User: The target is a zinc finger DksA/TraR C4-type domain-containing protein from Actinomycetes.

Target sequence: MRTGRAEVMPGMSDSSDDAAFSSAEREAIRERLAAERAETSARIAALNREFEAIVASHALVAVDDEHDPEGSSTAFERAHTAALLTQARDHLIALDEALERLDRGGYGRCAVCGEPIPAERLEARPTATTCVRCATAHPR

Starting minibinder: SASEILDKLVSILKRAGKSFEQKFLSVIKKAKDAKQRRRMFEEEYGKNPEDMKYFDELEELLD

Co-folded model of the target and the binder:
């Protein structure tokens, strides 16, 4: 729904779809986002436990040794777990922000250009904040 | 503590970004030890000063 229109509906043209969602659509989106949030929270807890286990195992062998005798496999496990946790924490933030936008307005609109984000993109990536064009202009 | 180490690792990876993270993990997965990790990283991706700053910070926590 666009703001600032005085007389926009002469009866012949439908309103352009500015990412307006019905009550049923918003509820379905909310349920999906909440389920993904719960799953992501559980994943974060599991990754924290995994990292603690890796460090505890390492501490039994070489916690006071400045030289790591175990080589790259243990270092890889620690770095990989931290990277997965970084990704999961960022996703949790994105989910919380998407839920907030759904409640307060603005869900489904590109944060850069203001145009509606295509439905296909939101189906694949419900936390998306940019359309494909603007996402490409800011790589990642 | 494990929690402090993890928070530092996460902080560095977040500041360094996804491109660096992917390069770093690719190398650390293949290399036999820390010396080989550095050589392989420099050989494959060069000595970009910002990359090497994050590389050094991570290596201090992992060793």

Every structure and effect discussed here is computed by a predictive model rather than measured.

The first candidate changes the binder's D to S at position 33, a loop residue that grazes target S72. Would it lose grip on the target?

Reply: No, its predicted grip tightens greatly, making it the running best. S33 only brushes target E66 and S72, so contacts explain little. Removing a negative charge beside the target's acidic loop may relieve repulsion.

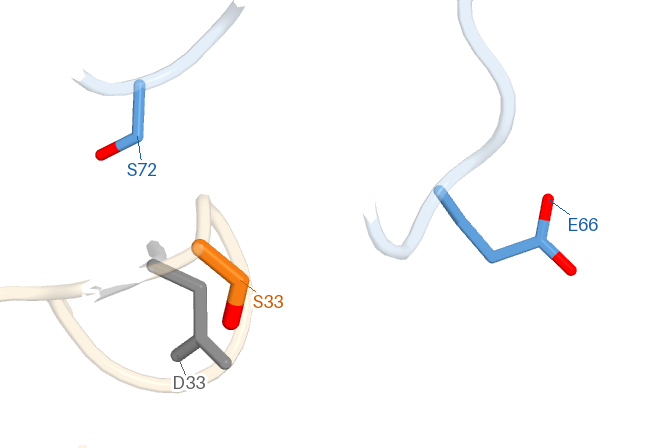
D to S at position 33 beside target E66 and S72, with the old side chain gray, the new one orange and target residues blue. The close-ups each come from a single predicted structure, whose polar contacts are dashed; the description keeps to bonds found in a majority of the models.

User: Take A to S at position 2, L to F at 6, V to A at 10 and K to L at 32. The first three, in helix 1, together contact target N48, F51, E52, V55, A82, L85 and T86; K32 skims target D68, P69 and S72. Gain, loss or neutral for binding?

Reply: A large predicted loss, with no reliable placement on the target. The helix 1 face probably fits less well, though no single edit can be blamed.

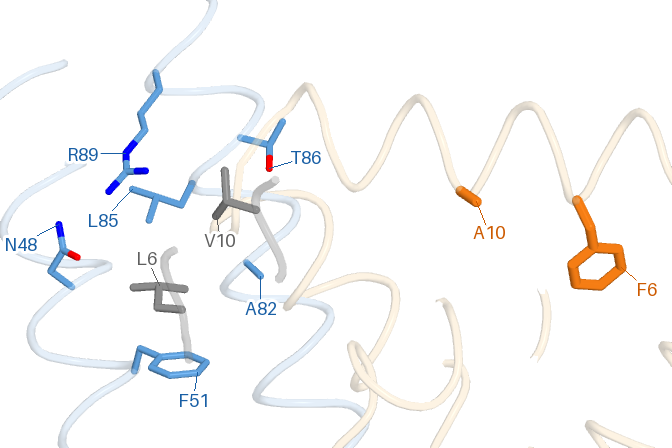
L to F at position 6 and V to A at 10, overlaid on the earlier pose near target F51, A82 and L85.

User: Binder E21, in helix 2, rests on target A83 and hydrogen-bonds to Q87. How does E to M at position 21 affect the bound state?

Reply: Its predicted stability is essentially unaltered, so the edit is not kept. M21 retains the contact with target A83, and the hydrogen bond seems dispensable.

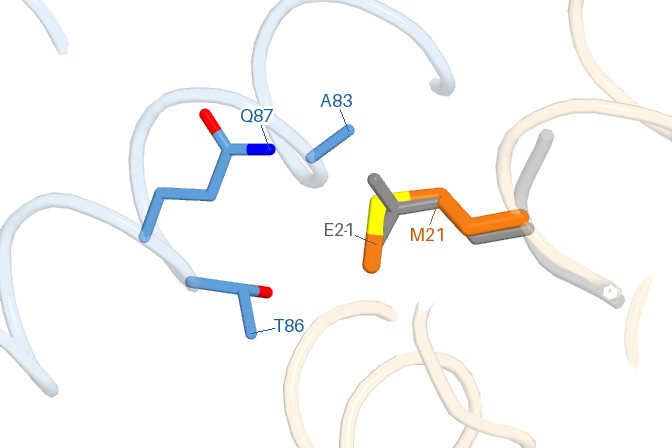
E to M at position 21, with target A83, T86 and Q87.

User: Consider K to D at position 14, L to F at 25, K to L at 29 and L to D at 62. K14 forms a salt bridge with target D90, while the others cover target A75, F76, R78, A79 and H80. Does binding become more or less favourable?

Reply: Predicted favourability drops sharply, and no dependable pose emerges. Placing acids opposite target D90 and at a nonpolar contact could both contribute.

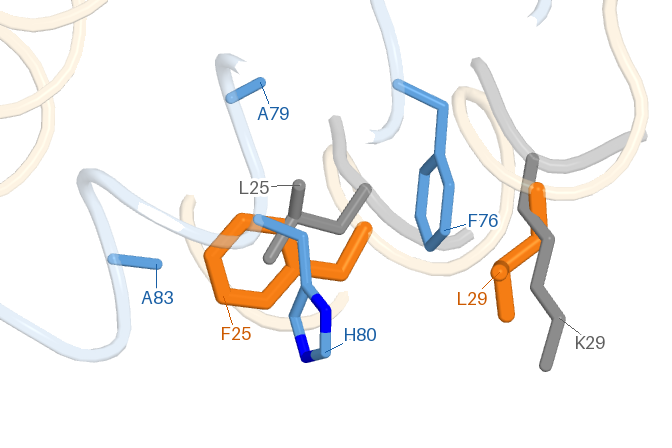
L to F at position 25 and K to L at 29, overlaid on the earlier pose near target F76, A79 and H80.

User: What about I to A at position 28 and D to Q at 63? I28, in helix 2, lies against target A75 and F76; terminal D63 has no steady partner. Would the grip loosen?

Reply: No, it is predicted to tighten, and both edits join the running best. A28 still meets target F76, and Q63 grazes target R78. Binder K14, F24 and R37 gain contacts with target T86, A79 and S72 respectively, while binder L62 leaves target A79. A smaller side chain may let helix 2 settle closer, but losing the acid could also help.

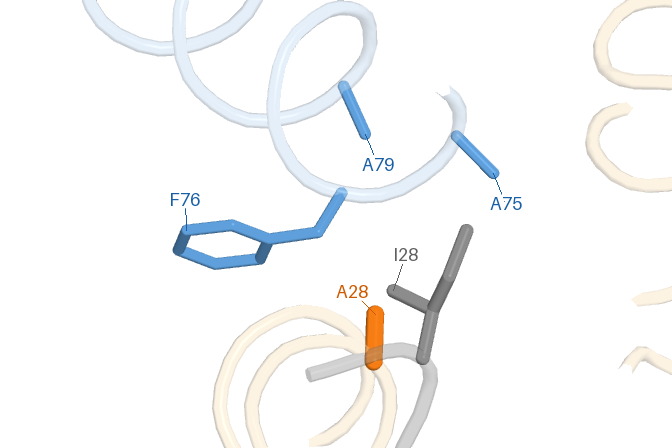
I to A at position 28, with target A75, F76 and A79.

User: Next is A to K at position 2 with L to F at 9. A2 sits against target F51, E52 and V55, and L9 against target F51 and A82. Gain, loss or neutral?

Reply: A predicted loss. The binder docks differently, with F9 on target A83 and T86 and K2 just reaching target Q87. The larger residues may not fit around target F51.

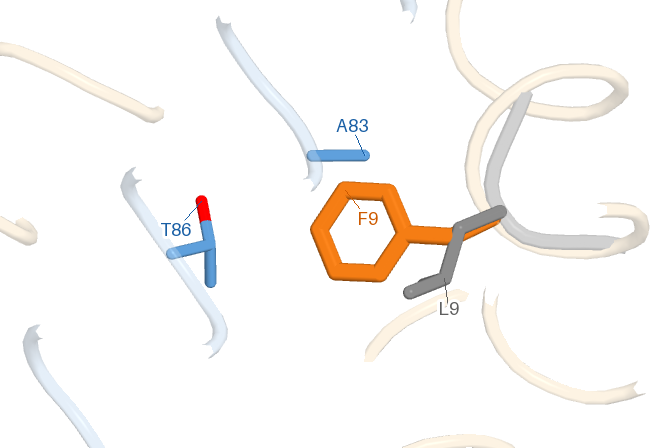
L to F at position 9 near target A83 and T86, with the old binder overlaid on the new pose.

User: Try S to E at position 11 and S to T at 33. S11 has no steady contact, while the S33 backbone now hydrogen-bonds to target S72. What happens to the bound state?

Reply: It is strongly destabilised in the prediction. The pose shifts, T33 only skims target D68 and S73, and binder A31 and R37 lose their hydrogen bonds to target S72. Threonine's branching may disturb the loop, though the added acid is not ruled out.

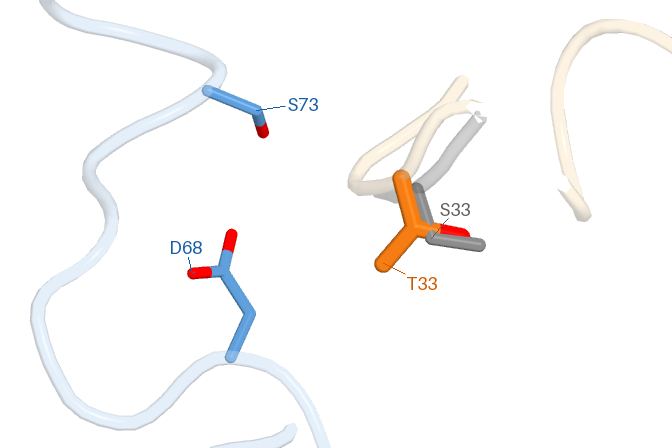
S to T at position 33 near target D68 and S73, with the old binder overlaid on the new pose.

User: Binder K18, in helix 2, has no lasting target contact. How does K to R at position 18 affect the favourability of binding?

Reply: It is predicted to be about the same, so the running best stands. R18 keeps the charge and hardly reaches target Q87, apparently adding little.

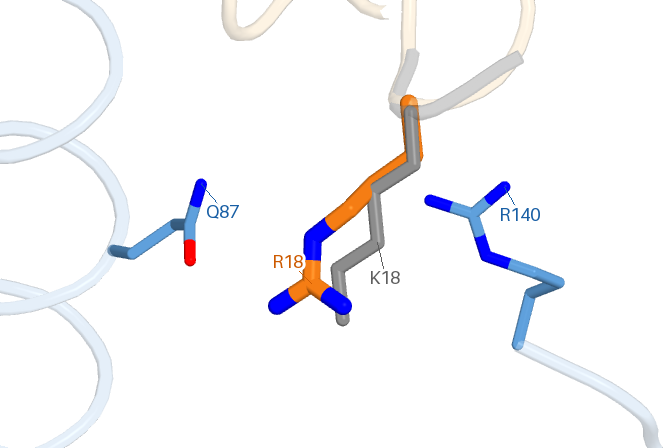
K to R at position 18, with target Q87 and R140.

User: Binder K29 leans on target F76, and S33 bonds to target S72. Would K to I at position 29 with S to H at 33 lose grip?

Reply: Yes, the predicted grip loosens greatly, leaving the placement uncertain. Histidine may crowd the target loop, or isoleucine may poorly replace lysine's long, flexible chain against the ring.

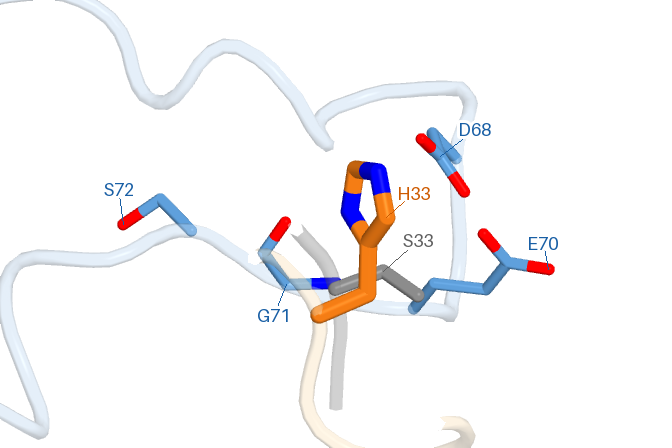
S to H at position 33, with target D68, E70, G71 and S72.

User: How would you label L to P at position 6 with A to K at 31? L6 contacts target N48, F51, A82 and L85; the A31 backbone bonds to target S72.

Reply: A large predicted loss, without a trustworthy pose. Proline probably disrupts helix 1 and removes a central contact, although its effect is not isolated.

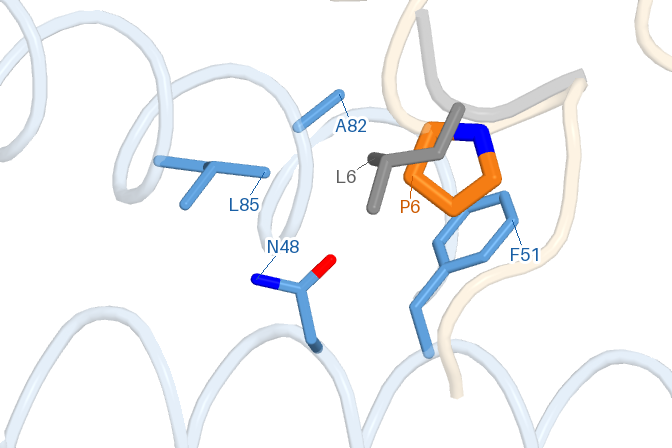
L to P at position 6, overlaid on the earlier pose near target N48, F51, A82 and L85.

User: Now E to W at position 21 and L to Y at 61. E21 meets target A83, and L61, in helix 4, brushes target R78. How does the bound state respond?

Reply: It is predicted to be destabilised. W21 lies on target A79, and Y61 still only brushes target R78. Binder K32 and L62 gain contacts with target D68 and A79, but binder V10 loses target A82. The bulky rings may unsettle the packing, though the contacts give no clear cause.

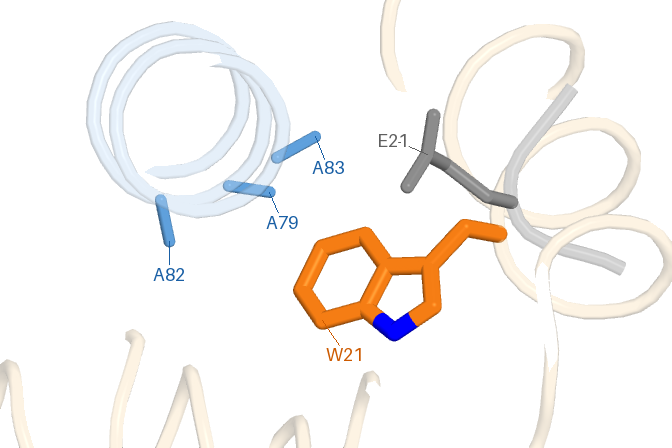
E to W at position 21, with target A79, A82 and A83.

User: Take I to Y at position 5, L to I at 6, K to F at 29 and L to E at 62. I5 and L6 share target F51, K29 meets target F76, and L62 holds target A75 and R78. How does favourability change?

Reply: It falls steeply in the prediction, with no convincing pose. Reshaping nonpolar contacts and charging another are plausible causes that cannot be separated here.

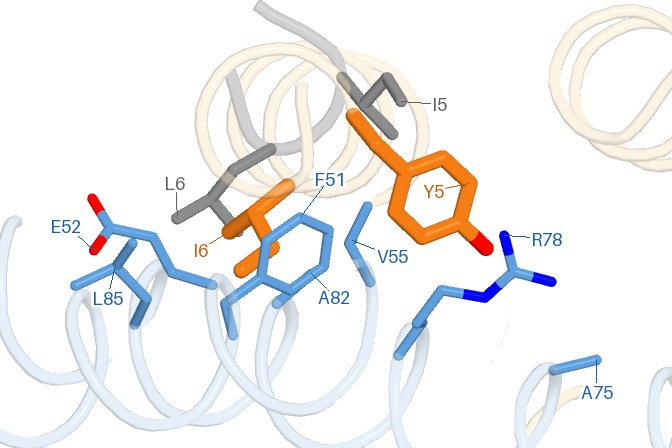
I to Y at position 5 and L to I at 6, overlaid on the earlier pose near target F51, V55 and L85.

User: Would E to M at position 21 with A to K at 34 loosen the grip? E21 touches target A83; A34, in helix 3, has no steady partner.

Reply: No, the expected grip stays about the same, and neither edit is kept. M21 meets target A83 and T86, while K34 finds no partner. Contacts gained at target H67, D68 and A79 may offset those lost by binder K14 and L62.

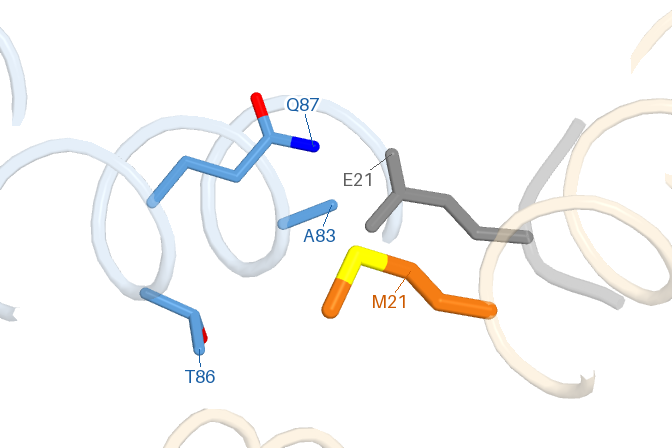
E to M at position 21 beside target A83, T86 and Q87.

User: Consider A to T at position 2, L to V at 6, E to N at 21 and A to L at 28. A2 and L6 flank target F51, E21 meets target A83, and A28 meets target F76. Gain, loss or neutral?

Reply: A large computed loss, with the docking unresolved. Threonine and valine suit helices less well, and leucine may restore unwanted bulk at 28.

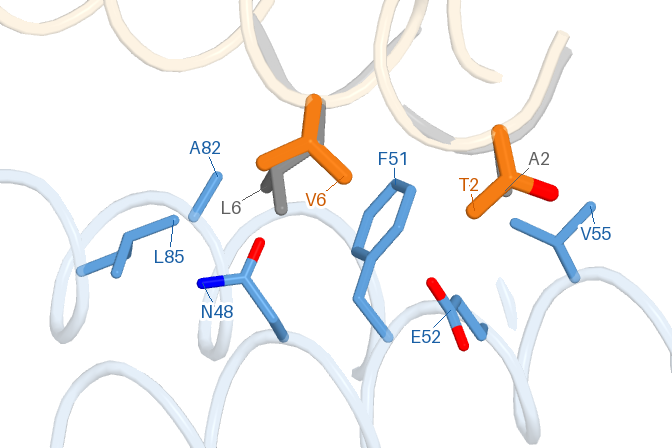
A to T at position 2 and L to V at 6, overlaid on the earlier pose near target F51, V55 and L85.

User: And A to G at position 2, L to P at 6, F to M at 24 and A to G at 28? The first two adjoin target F51; F24 and A28 contact target A79 and F76. What is the impact on the bound state?

Reply: The modelled complex is greatly destabilised and differently arranged. G2 loses contact, P6 meets target A82 and A83, and M24 moves to target F76, which G28 only grazes. Glycine and proline probably weaken both helices.

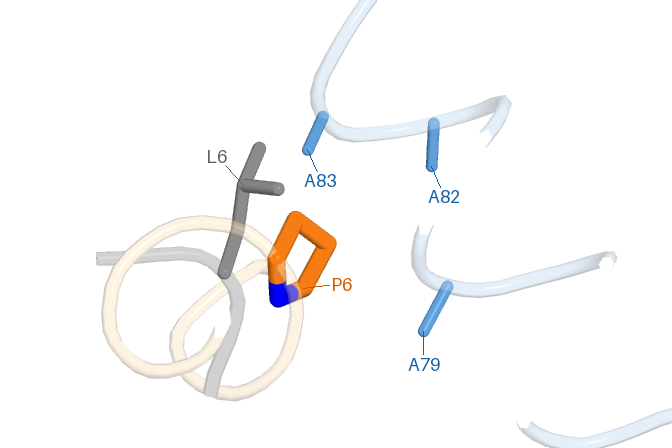
L to P at position 6 near target A79, A82 and A83, with the old binder overlaid on the new pose.

User: Next come L to I at position 13, E to M at 21, K to T at 32 and L to M at 58. L13 contacts target A82 and A83, E21 shares A83, K32 skims the target loop, and L58 has no steady contact. How is favourability affected?

Reply: It is predicted to rise, and all four edits enter the running best. I13 adds target T86, while T32 rests on target P69 and forms a backbone-to-backbone hydrogen bond with target D68. Both methionines touch only lightly. Binder Q63 gains a backbone bond to target H58, though binder V10 loses target A82 and binder S33 its bond to target S72. Methionine at 21 is neutral in earlier candidates, so I13 and T32 are plausible contributors, but neither is isolated.

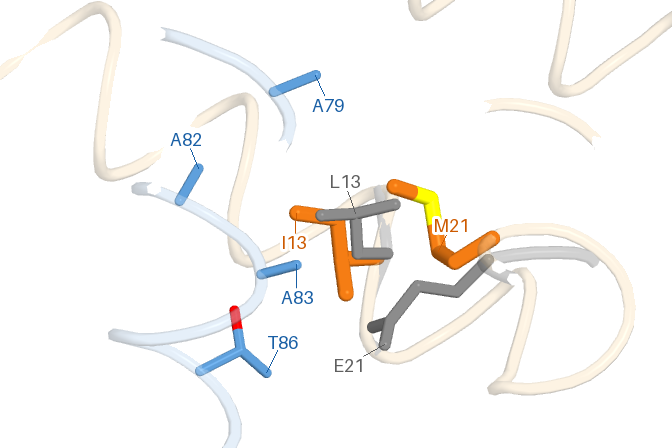
L to I at position 13 and E to M at 21, with target A79, A82, A83 and T86.

User: Binder L61 lightly touches target R78. Would L to V at position 61 cost grip?

Reply: No, the predicted grip is much the same, and the running best stands. V61 also just reaches target R78, suggesting a peripheral position, while binder I5 picks up target V55.

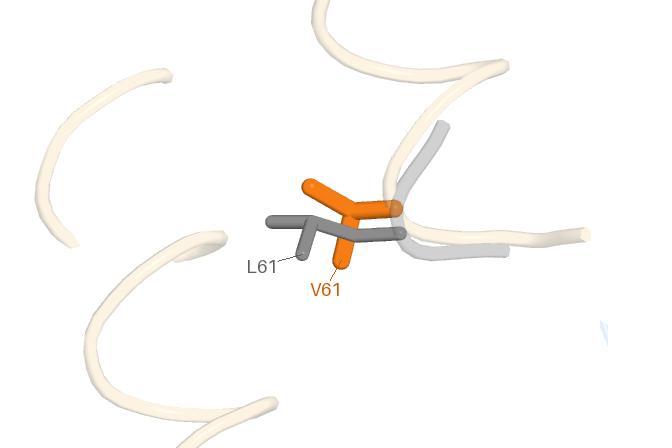
L to V at position 61, with no target residue close enough to draw.

User: Label this candidate: L to R at position 9, A to L at 28, T to S at 32 and Q to F at 63. L9 contacts target F51 and A82; the others meet target F76, the D68–P69 loop and H58 respectively.

Reply: A large predicted loss, with no credible placement. Arginine in a nonpolar patch is a likely cause, though the other edits may contribute.

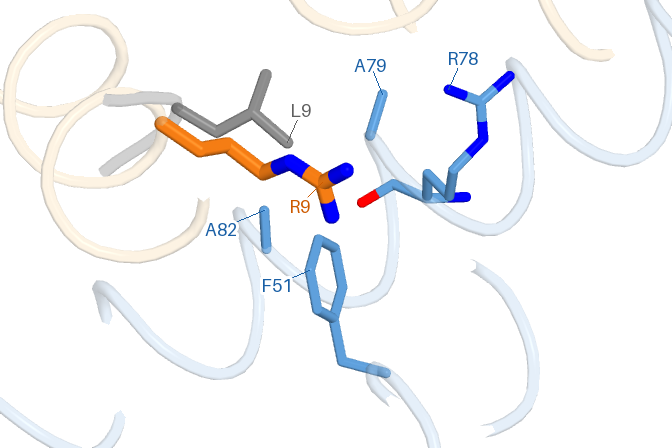
L to R at position 9, overlaid on the earlier pose near target F51, R78, A79 and A82.

User: Binder L62 lies against target A75 and R78, its backbone bonding to R78, and Q63 bonds to target H58. What do L to E at position 62 and Q to H at 63 do to the bound state?

Reply: They greatly destabilise it in the prediction. Both residues disengage, the pose shifts, and binder T32, K35 and R37 lose their links to target D68, E66 and S72. The leucine may anchor this end of the binder.

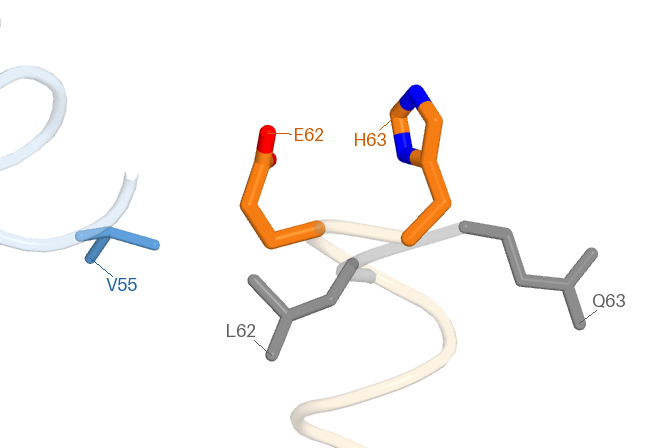
L to E at position 62 and Q to H at 63, with target V55 and the old binder overlaid on the new pose.

User: Which design is best overall?

Reply: The one carrying S33, A28, Q63, I13, M21, T32 and M58. It has a confidently modelled interface and is predicted to bind far better than the start.

Its sequence: SASEILDKLVSIIKRAGKSFMQKFLSVAKKATSAKQRRRMFEEEYGKNPEDMKYFDEMEELLQ

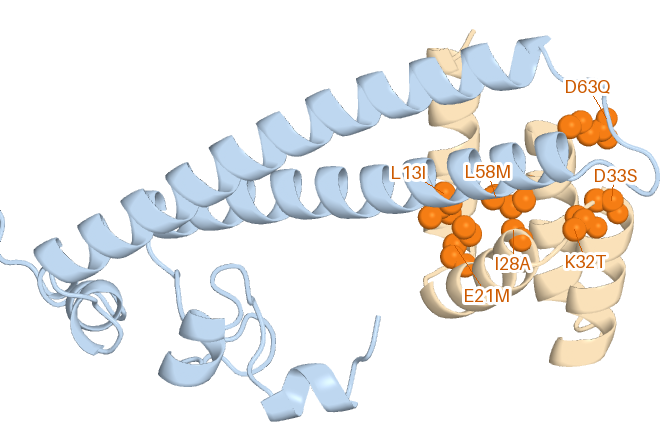
The whole final complex, with the target pale blue, the binder pale orange and side chains that differ from the start as orange spheres.

User: What does this target want from a binder?

Reply: The predictions favour an aliphatic helix 1 face, with binder A2, I5, L6, L9 and I13 covering the target from F51 and V55 across to A82, L85 and T86, and positive K14 opposite target D90. Around target F76 and A79, they favour nonpolar binder F24 and L25, a small A28 and the long chain of K29. Binder L62 supplies a nonpolar contact with target A75 and R78.

At the target's acidic loop and neighbouring S72, they favour small, uncharged binder residues at 31 to 33, backbone hydrogen bonds, and positive K35 and R37. Binder positions 18, 21, 34 and 61 tolerate some substitutions.

They disfavour acids at binder positions 33 and 62, proline or glycine in the contacting helices, and extra bulk or charge facing target F51. Most of these preferences come from combined edits, so they are firmer for each patch than for any single residue.